Nanobody designs against a Chloroflexota response regulator

The nanobody covered an exposed strand of the target, a response regulator from Chloroflexota, along with the helices and loops beside it. All structures here were modelled, and every effect on binding came from computation, not experiment.

Target sequence: MADAIMIVDDDRDFRTTLHEISQDEGWGVVSTEDGYQAIQLASMSPFDLVFMDIRMPGIDGVETFLKIKETLPECMVVMMTGHADQSLIKKALREGAITCLRKPVSIEQVLEIASKALPQR

Starting nanobody, numbered sequentially along its chain: QVQLVESGGGSVQPGGSLRLSCVVSGYTSNLSGMGWFRQVPGKGLEWVSGIWIGTGKAYYADSVKGRFTISQDNAKNTVYLQMNSLKPEDTAMYYCAALVYDYELGIQHVYWGKGTQVTVSS

In silico complex, binder last:
Amino acid sequence: MADAIMIVDDDRDFRTTLHEISQDEGWGVVSTEDGYQAIQLASMSPFDLVFMDIRMPGIDGVETFLKIKETLPECMVVMMTGHADQSLIKKALREGAITCLRKPVSIEQVLEIASKALPQR
Amino acid sequence: QVQLVESGGGSVQPGGSLRLSCVVSGYTSNLSGMGWFRQVPGKGLEWVSGIWIGTGKAYYADSVKGRFTISQDNAKNTVYLQMNSLKPEDTAMYYCAALVYDYELGIQHVYWGKGTQVTVSS
């Protein structure tokens, strides 16, 4: 257990806000703006939980998740969406994402998910 | 510019111990984490151990758990890898890596050292 999360979102303001919330909880936190870098970071350090934008330039969140799973098969992924994309949401859940959240994601949602994903010690 | 310098490698008999050091210099105020990787010639990099600098939380690959200990000093610019009960299969080039957060861009940067050789043979 690394007690660490990764935040993958191309929206700088949202990404930095979620980073600060997670850091204030005392977790290890890394942030990146695209799925290719997320795959690289996952190969360099274990993460217990990834918050991932489902739609990103270049590679979408579902493709990114599948690649991360090759390296970190036990890593839990929560997808985040700013709009309804039923086909990507369905694919993400079928491939094992633990849920999809509509942005803006609340502090309460993050804490609830992370407390279950990082069951401490 | 961020630079990492590993030291402490060498040759040792099976069952022996070595302590690796990695010093990070340059832009260190945003240092998020550090870790160790190793590589046997002809094979890919294998993650060994890491530590989150702010919390001090350490984590290990299953292959080294119980034998290796990662730690940081009070300055938080240096991490150590204490390697005990060394086996021939631990023979590799050991690299440290640092995760540095860019608060202006909100992204993580990764920096690598040049490596230090560890050889375990009878």

The binder's CDR3 paired backbone to backbone with target S31 and reached target R12 and R15. CDR2 lay over target A4, V30 and F47, while the binder's framework residues F37, W47 and W112 covered target M44 and P46.

1. I107S shortened a CDR3 side chain that rested on target T32 and E33. The interface was predicted to become weaker, so the starting design remained the running best. The candidate could not be placed reliably, perhaps because serine offered too little surface to seat the loop.

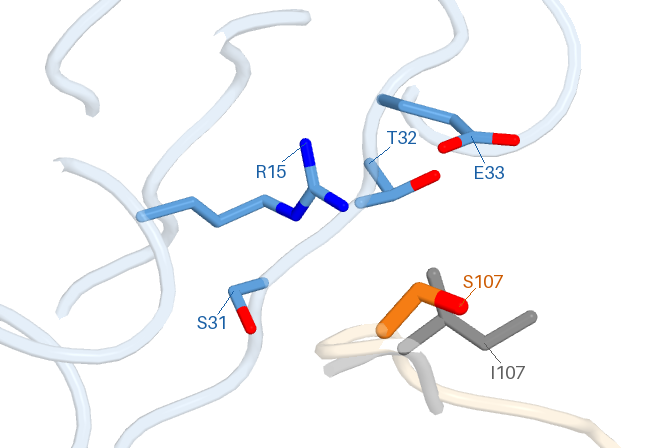
I107S near target R15, T32 and E33, with the old side chain gray, the new one orange and target residues blue. Here and below, any dashes link polar atoms that lie close in one sampled model; the text follows the consensus of the predictions, so the two can differ.

2. S32N lengthened a CDR1 residue that had no regular partner on the target. Taken alone, it was expected to bind less tightly than the running best, and was dropped. No dependable binding geometry emerged, so contacts could not explain the loss.

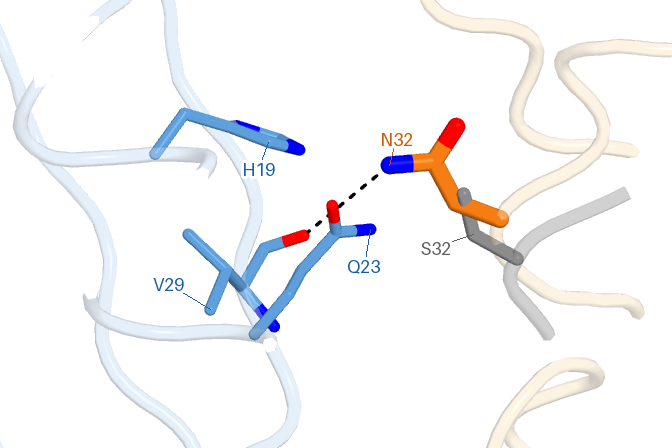
S32N near target H19, Q23 and V29.

3. Y59S and Y101S removed two aromatic rings. In CDR2, Y59 had lain against target A2 and P46 and hydrogen-bonded to target S45; in CDR3, Y101 had covered target H19. The candidate showed poorer predicted binding and was set aside. Its placement was uncertain. Lost ring packing was a plausible cause, though neither substitution was tested separately.

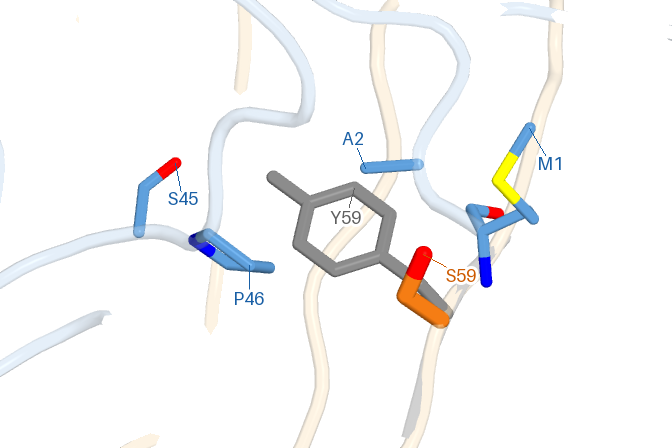
Y59S, laid onto the earlier design's pose, near target A2, S45 and P46.

4. G33L added a side chain in CDR1, where glycine had made no lasting contact. Compared with the running best, its computed binding was judged better, and it was carried forward. L33 met target S45, while binder W52 gained target V29 and binder L99 gained target L41. Leucine probably filled a gap and settled its neighbours against the surface.

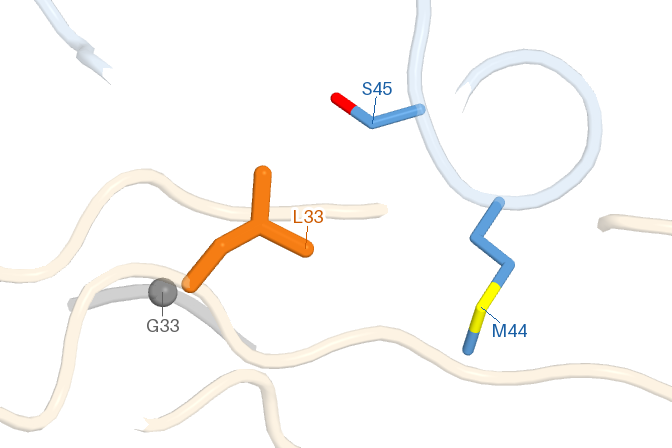
G33L beside target M44 and S45.

5. W52F shrank the CDR2 ring that covered target A4, G28, V29, V30 and F47. Interaction was predicted to be disfavoured, and tryptophan stayed. The model found no convincing placement; in this background, the largely nonpolar patch may have needed the broader ring.

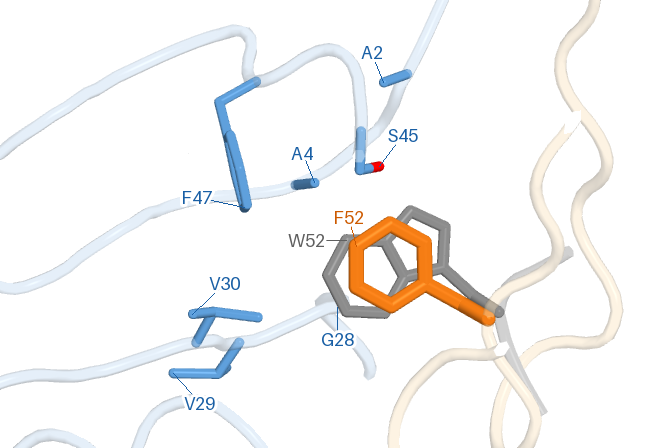
W52F among target A4, G28, V29, V30 and F47.

6. Q108D and V110I both changed CDR3. Q108 had touched target V30, S31 and L41, with hydrogen bonds to target S31 and Q37, while V110 had rested on target M44. The modelled interface became stronger, and both were kept. D108 preserved the V30 contact and the bonds to the target's S31 backbone, and I110 lay against target Q40 and L41. Binder L33 and A97 took up target M44, and binder W52 bonded to target S45. Wider nonpolar coverage of the helix may have helped, but the credit belonged to the pair.

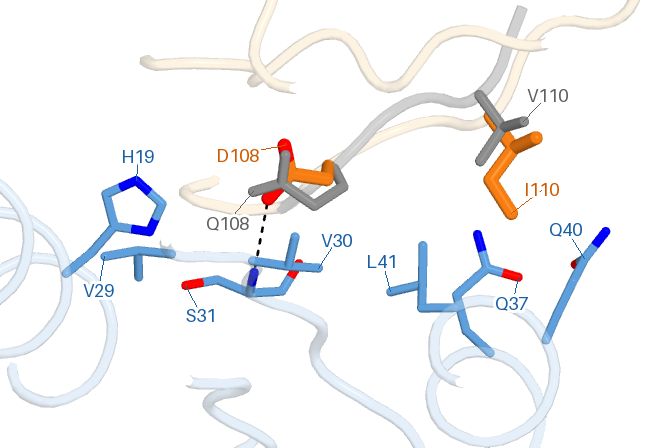
Q108D and V110I near target V30, S31, Q40 and L41.

7. L105Q and I110A altered two CDR3 residues: L105 had bonded through its backbone to target R15, and I110 had covered target Q40 and L41. The candidate was expected to bind less tightly and was dropped. Q105 kept the backbone bond, but A110 touched target M44 instead, and binder L33 and W47 lost their hold on that methionine. Reduced helix packing seemed the likelier cause.

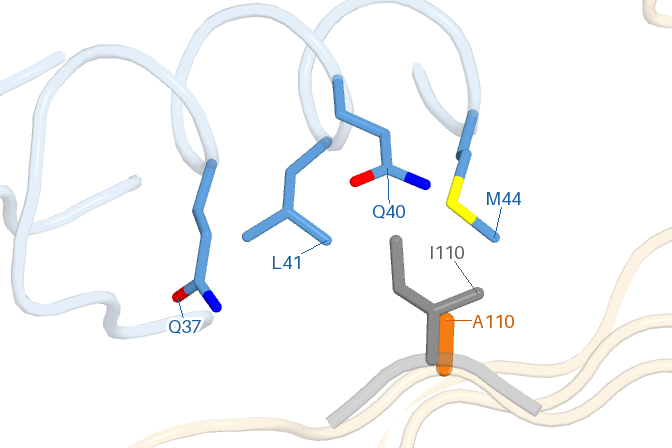
I110A near target Q40, L41 and M44.

8. G106N replaced a CDR3 glycine whose backbone bonded to target R15. It showed poorer computed binding, so glycine stayed. N106 retained that bond, added others to target R12 and T16, and leaned on the latter. These contacts did not explain the loss; the loop may have needed glycine's backbone freedom.

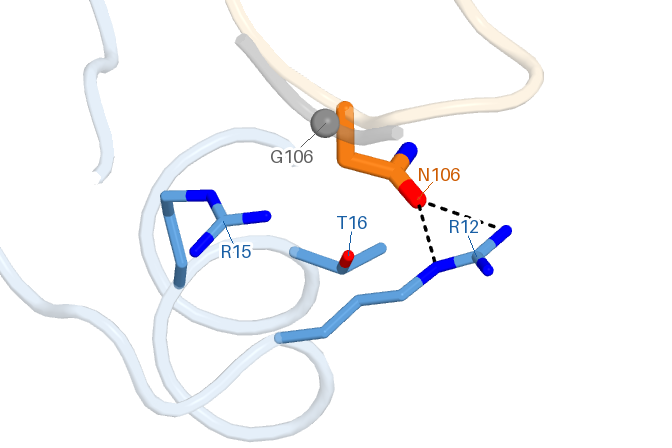
G106N beside target R12, R15 and T16.

9. S32N, T55V, K57R and I107T spanned all three CDRs. S32 had lacked a steady partner, T55 had grazed target G26, K57 had formed a salt bridge with target D3, and I107 had touched target R15, T32 and E33. Predicted binding was judged better, and all four entered the running best. N32 bonded to the target backbone at V29, and R57 did so at A2 and G26. V55 made no stable contact, while binder W47 lost packing with target M44 and binder W52 its bond to target S45. T107 kept isoleucine's partners, perhaps because threonine, unlike serine, shares its branched shape. S32N had fared worse alone, so either its setting mattered or its companions outweighed it.

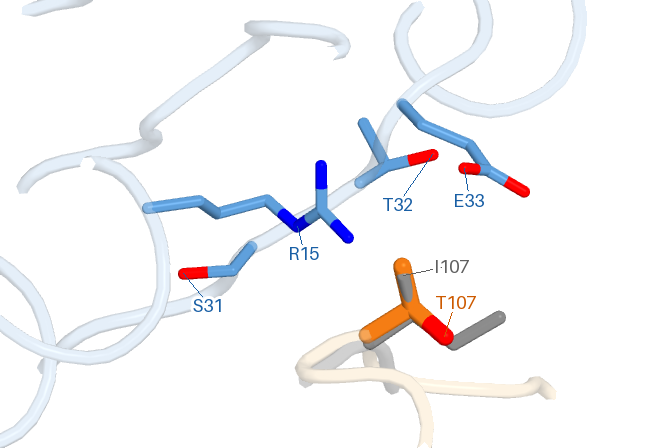
I107T near target R15, T32 and E33.

10. Y59F, A97G, Y101G and E104D trimmed four side chains. The first three had touched target P46, M44 and H19 respectively, and the E104 backbone had bonded to target R12. Interaction was predicted to be strongly disfavoured, and none was kept. No trustworthy placement emerged. Losing the Y101 ring, as in candidate 3, was one suspect; two new glycines could also have loosened CDR3.

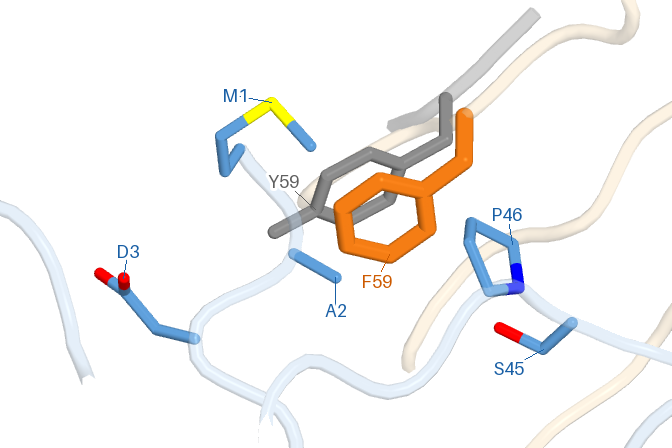
Y59F near target A2, D3, S45 and P46.

11. W52F was tried on the updated running best, where tryptophan still covered target A4, G28, V29, V30 and F47. The interface was predicted to become stronger, and phenylalanine was adopted. F52 touched target A4, G28, V30 and S45, and binder V55 reached target G26. The reversal from candidate 5 suggested that the intervening substitutions had changed which ring fitted best.

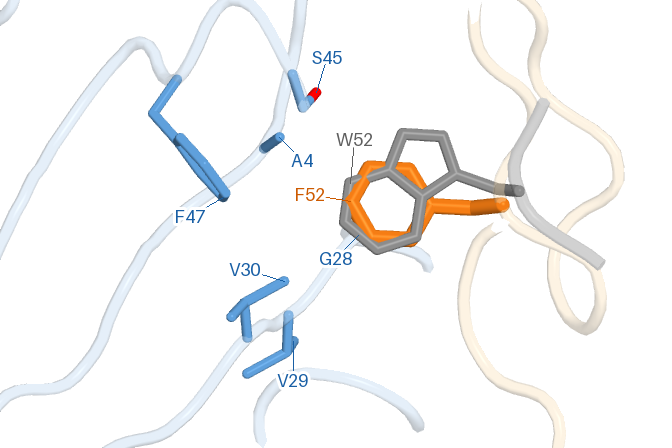
W52F among target A4, G28, V30 and S45.

12. L99A cut back a CDR3 side chain touching target V30, L41 and M44. Taken alone, it was expected to bind more tightly, and became the running best. A99 only brushed target L41 and M44, but binder L33 gained target S45 and binder F52 gained target F47. Removing bulk may have let these neighbours sit closer, although binder R57 also approached the similarly charged target R121.

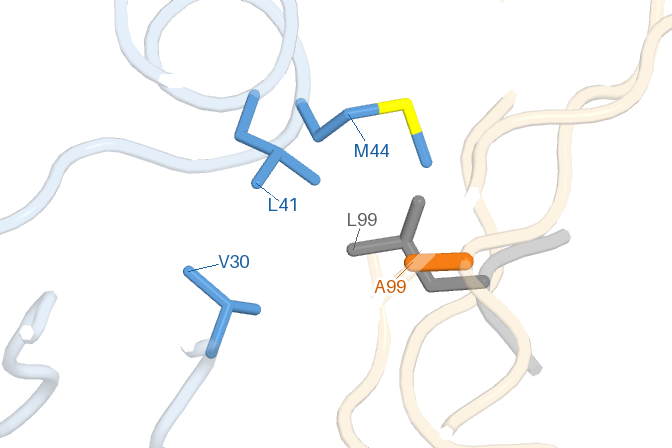
L99A near target V30, L41 and M44.

13. E104R reversed the charge of a CDR3 residue whose backbone bonded to target R12. Predicted binding was essentially unchanged, and glutamate stayed. R104 kept the bond, and binder R57 was no longer close to target R121. A contact made through the backbone probably left side-chain charge of little consequence.

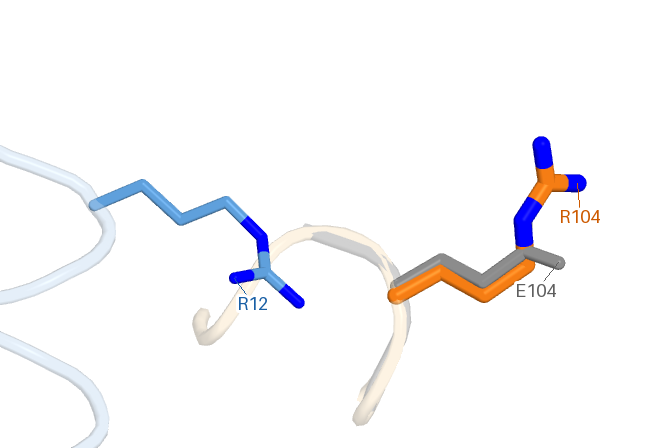
E104R beside target R12.

14. G50N in CDR2 and A97V in CDR3 added bulk near target M44, which G50 had skimmed and A97 had pressed against. Computed binding was judged about equivalent, and neither was retained. N50 hydrogen-bonded to target S45, V97 held target M44, and binder Y59 bonded to the target's D3 backbone. Binder R57 also left target R121. These gains were possibly offset as binder L33 lost target S45 and binder W47 lost packing with target M44.

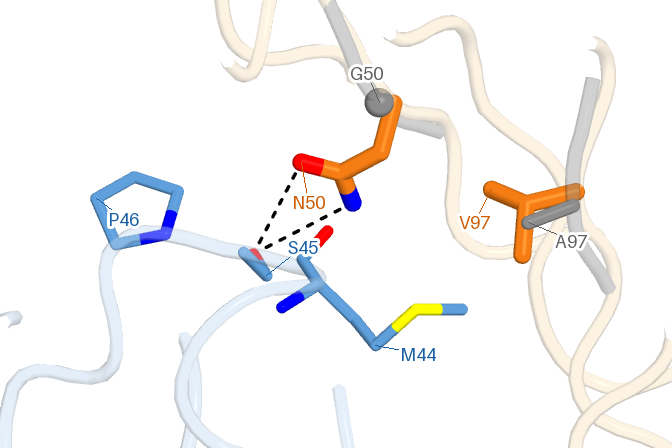
G50N and A97V near target M44, S45 and P46.

15. G54N in CDR2 and H109T in CDR3 changed a glycine without a regular partner and a histidine that lightly touched target Q37. Interaction was predicted to be largely unaffected, and the running best stood. N54 just reached target Q23 and T109 made no lasting contact, suggesting that both positions were peripheral.

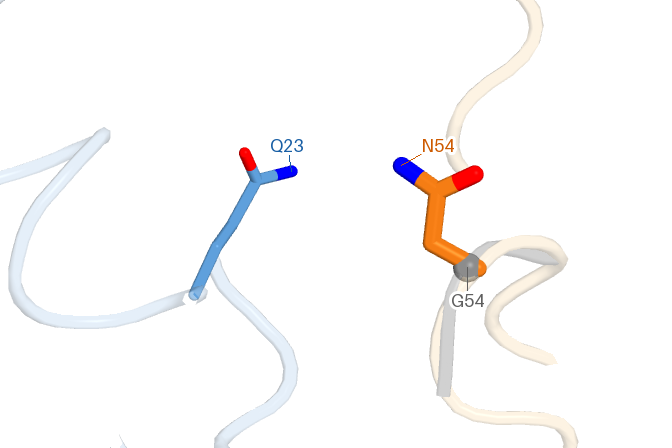
G54N beside target Q23.

16. G35V, F52W, R57D and T107F came together. G35 in CDR1 had grazed target M44, F52 had covered the patch around target V30, R57 had engaged target D3 and G26, and T107 had touched target R15 and T32. The modelled interface became far weaker, and all four were discarded. V35 met target M44, W52 kept most of the patch, and F107 added target E33, but D57 touched only target A2. Binder L33 and W47 lost target S45, and binder V55 lost target G26. Replacing the salt bridge to target D3 with a like charge was a likely contributor, though it was not isolated.

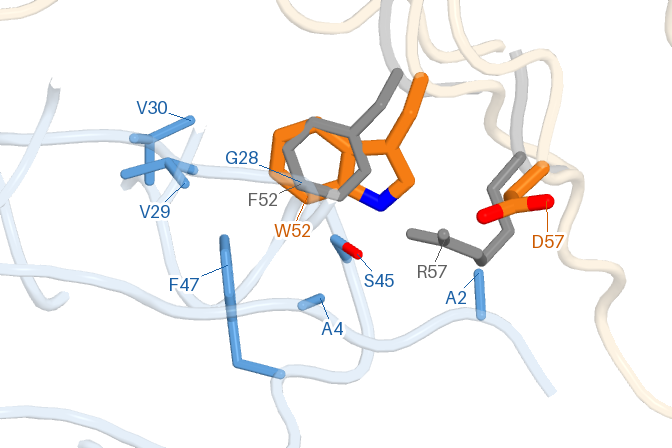
F52W and R57D near target A2, A4, V30 and F47.

Candidate 12 was the overall best, with a confidently modelled interface and far better predicted binding than the start. It carried S32N, G33L, W52F, T55V, K57R, L99A, I107T, Q108D and V110I.

Final sequence: QVQLVESGGGSVQPGGSLRLSCVVSGYTSNLNLMGWFRQVPGKGLEWVSGIFIGVGRAYYADSVKGRFTISQDNAKNTVYLQMNSLKPEDTAMYYCAAAVYDYELGTDHIYWGKGTQVTVSS

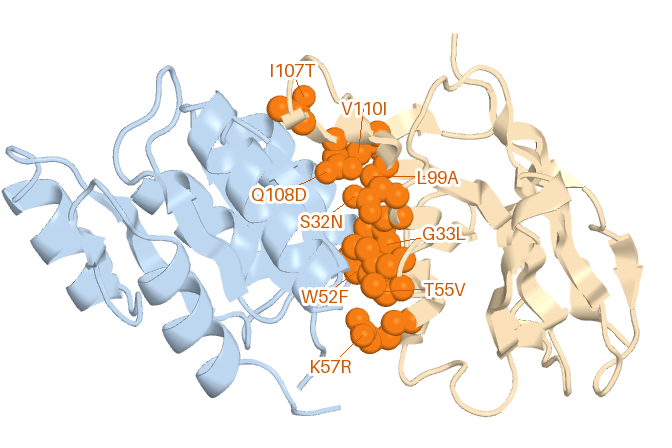
The whole final complex, with the target pale blue, the binder pale orange and side chains that differ from the start as orange spheres.

The predictions favoured nonpolar cover around target L41, M44 and S45, supplied by binder L33, F37, W47, A97 and I110, with a small residue at binder position 99. They favoured an aromatic ring at position 52 over target V30, with phenylalanine preferred only after other substitutions. In the best design, binder D108 and N32 bonded to the target strand's backbone, branched T107 rested on target T32, and positive R57 paired with target D3, although these substitutions were all adopted in groups. Binder residues 103 to 106 held target R12 and R15 through their backbone, with glycine preferred to asparagine at 106. On the binder, the predictions argued against serine at 107 and, less conclusively, against stripping the rings from Y59 and Y101, shrinking I110 or placing an acid at 57.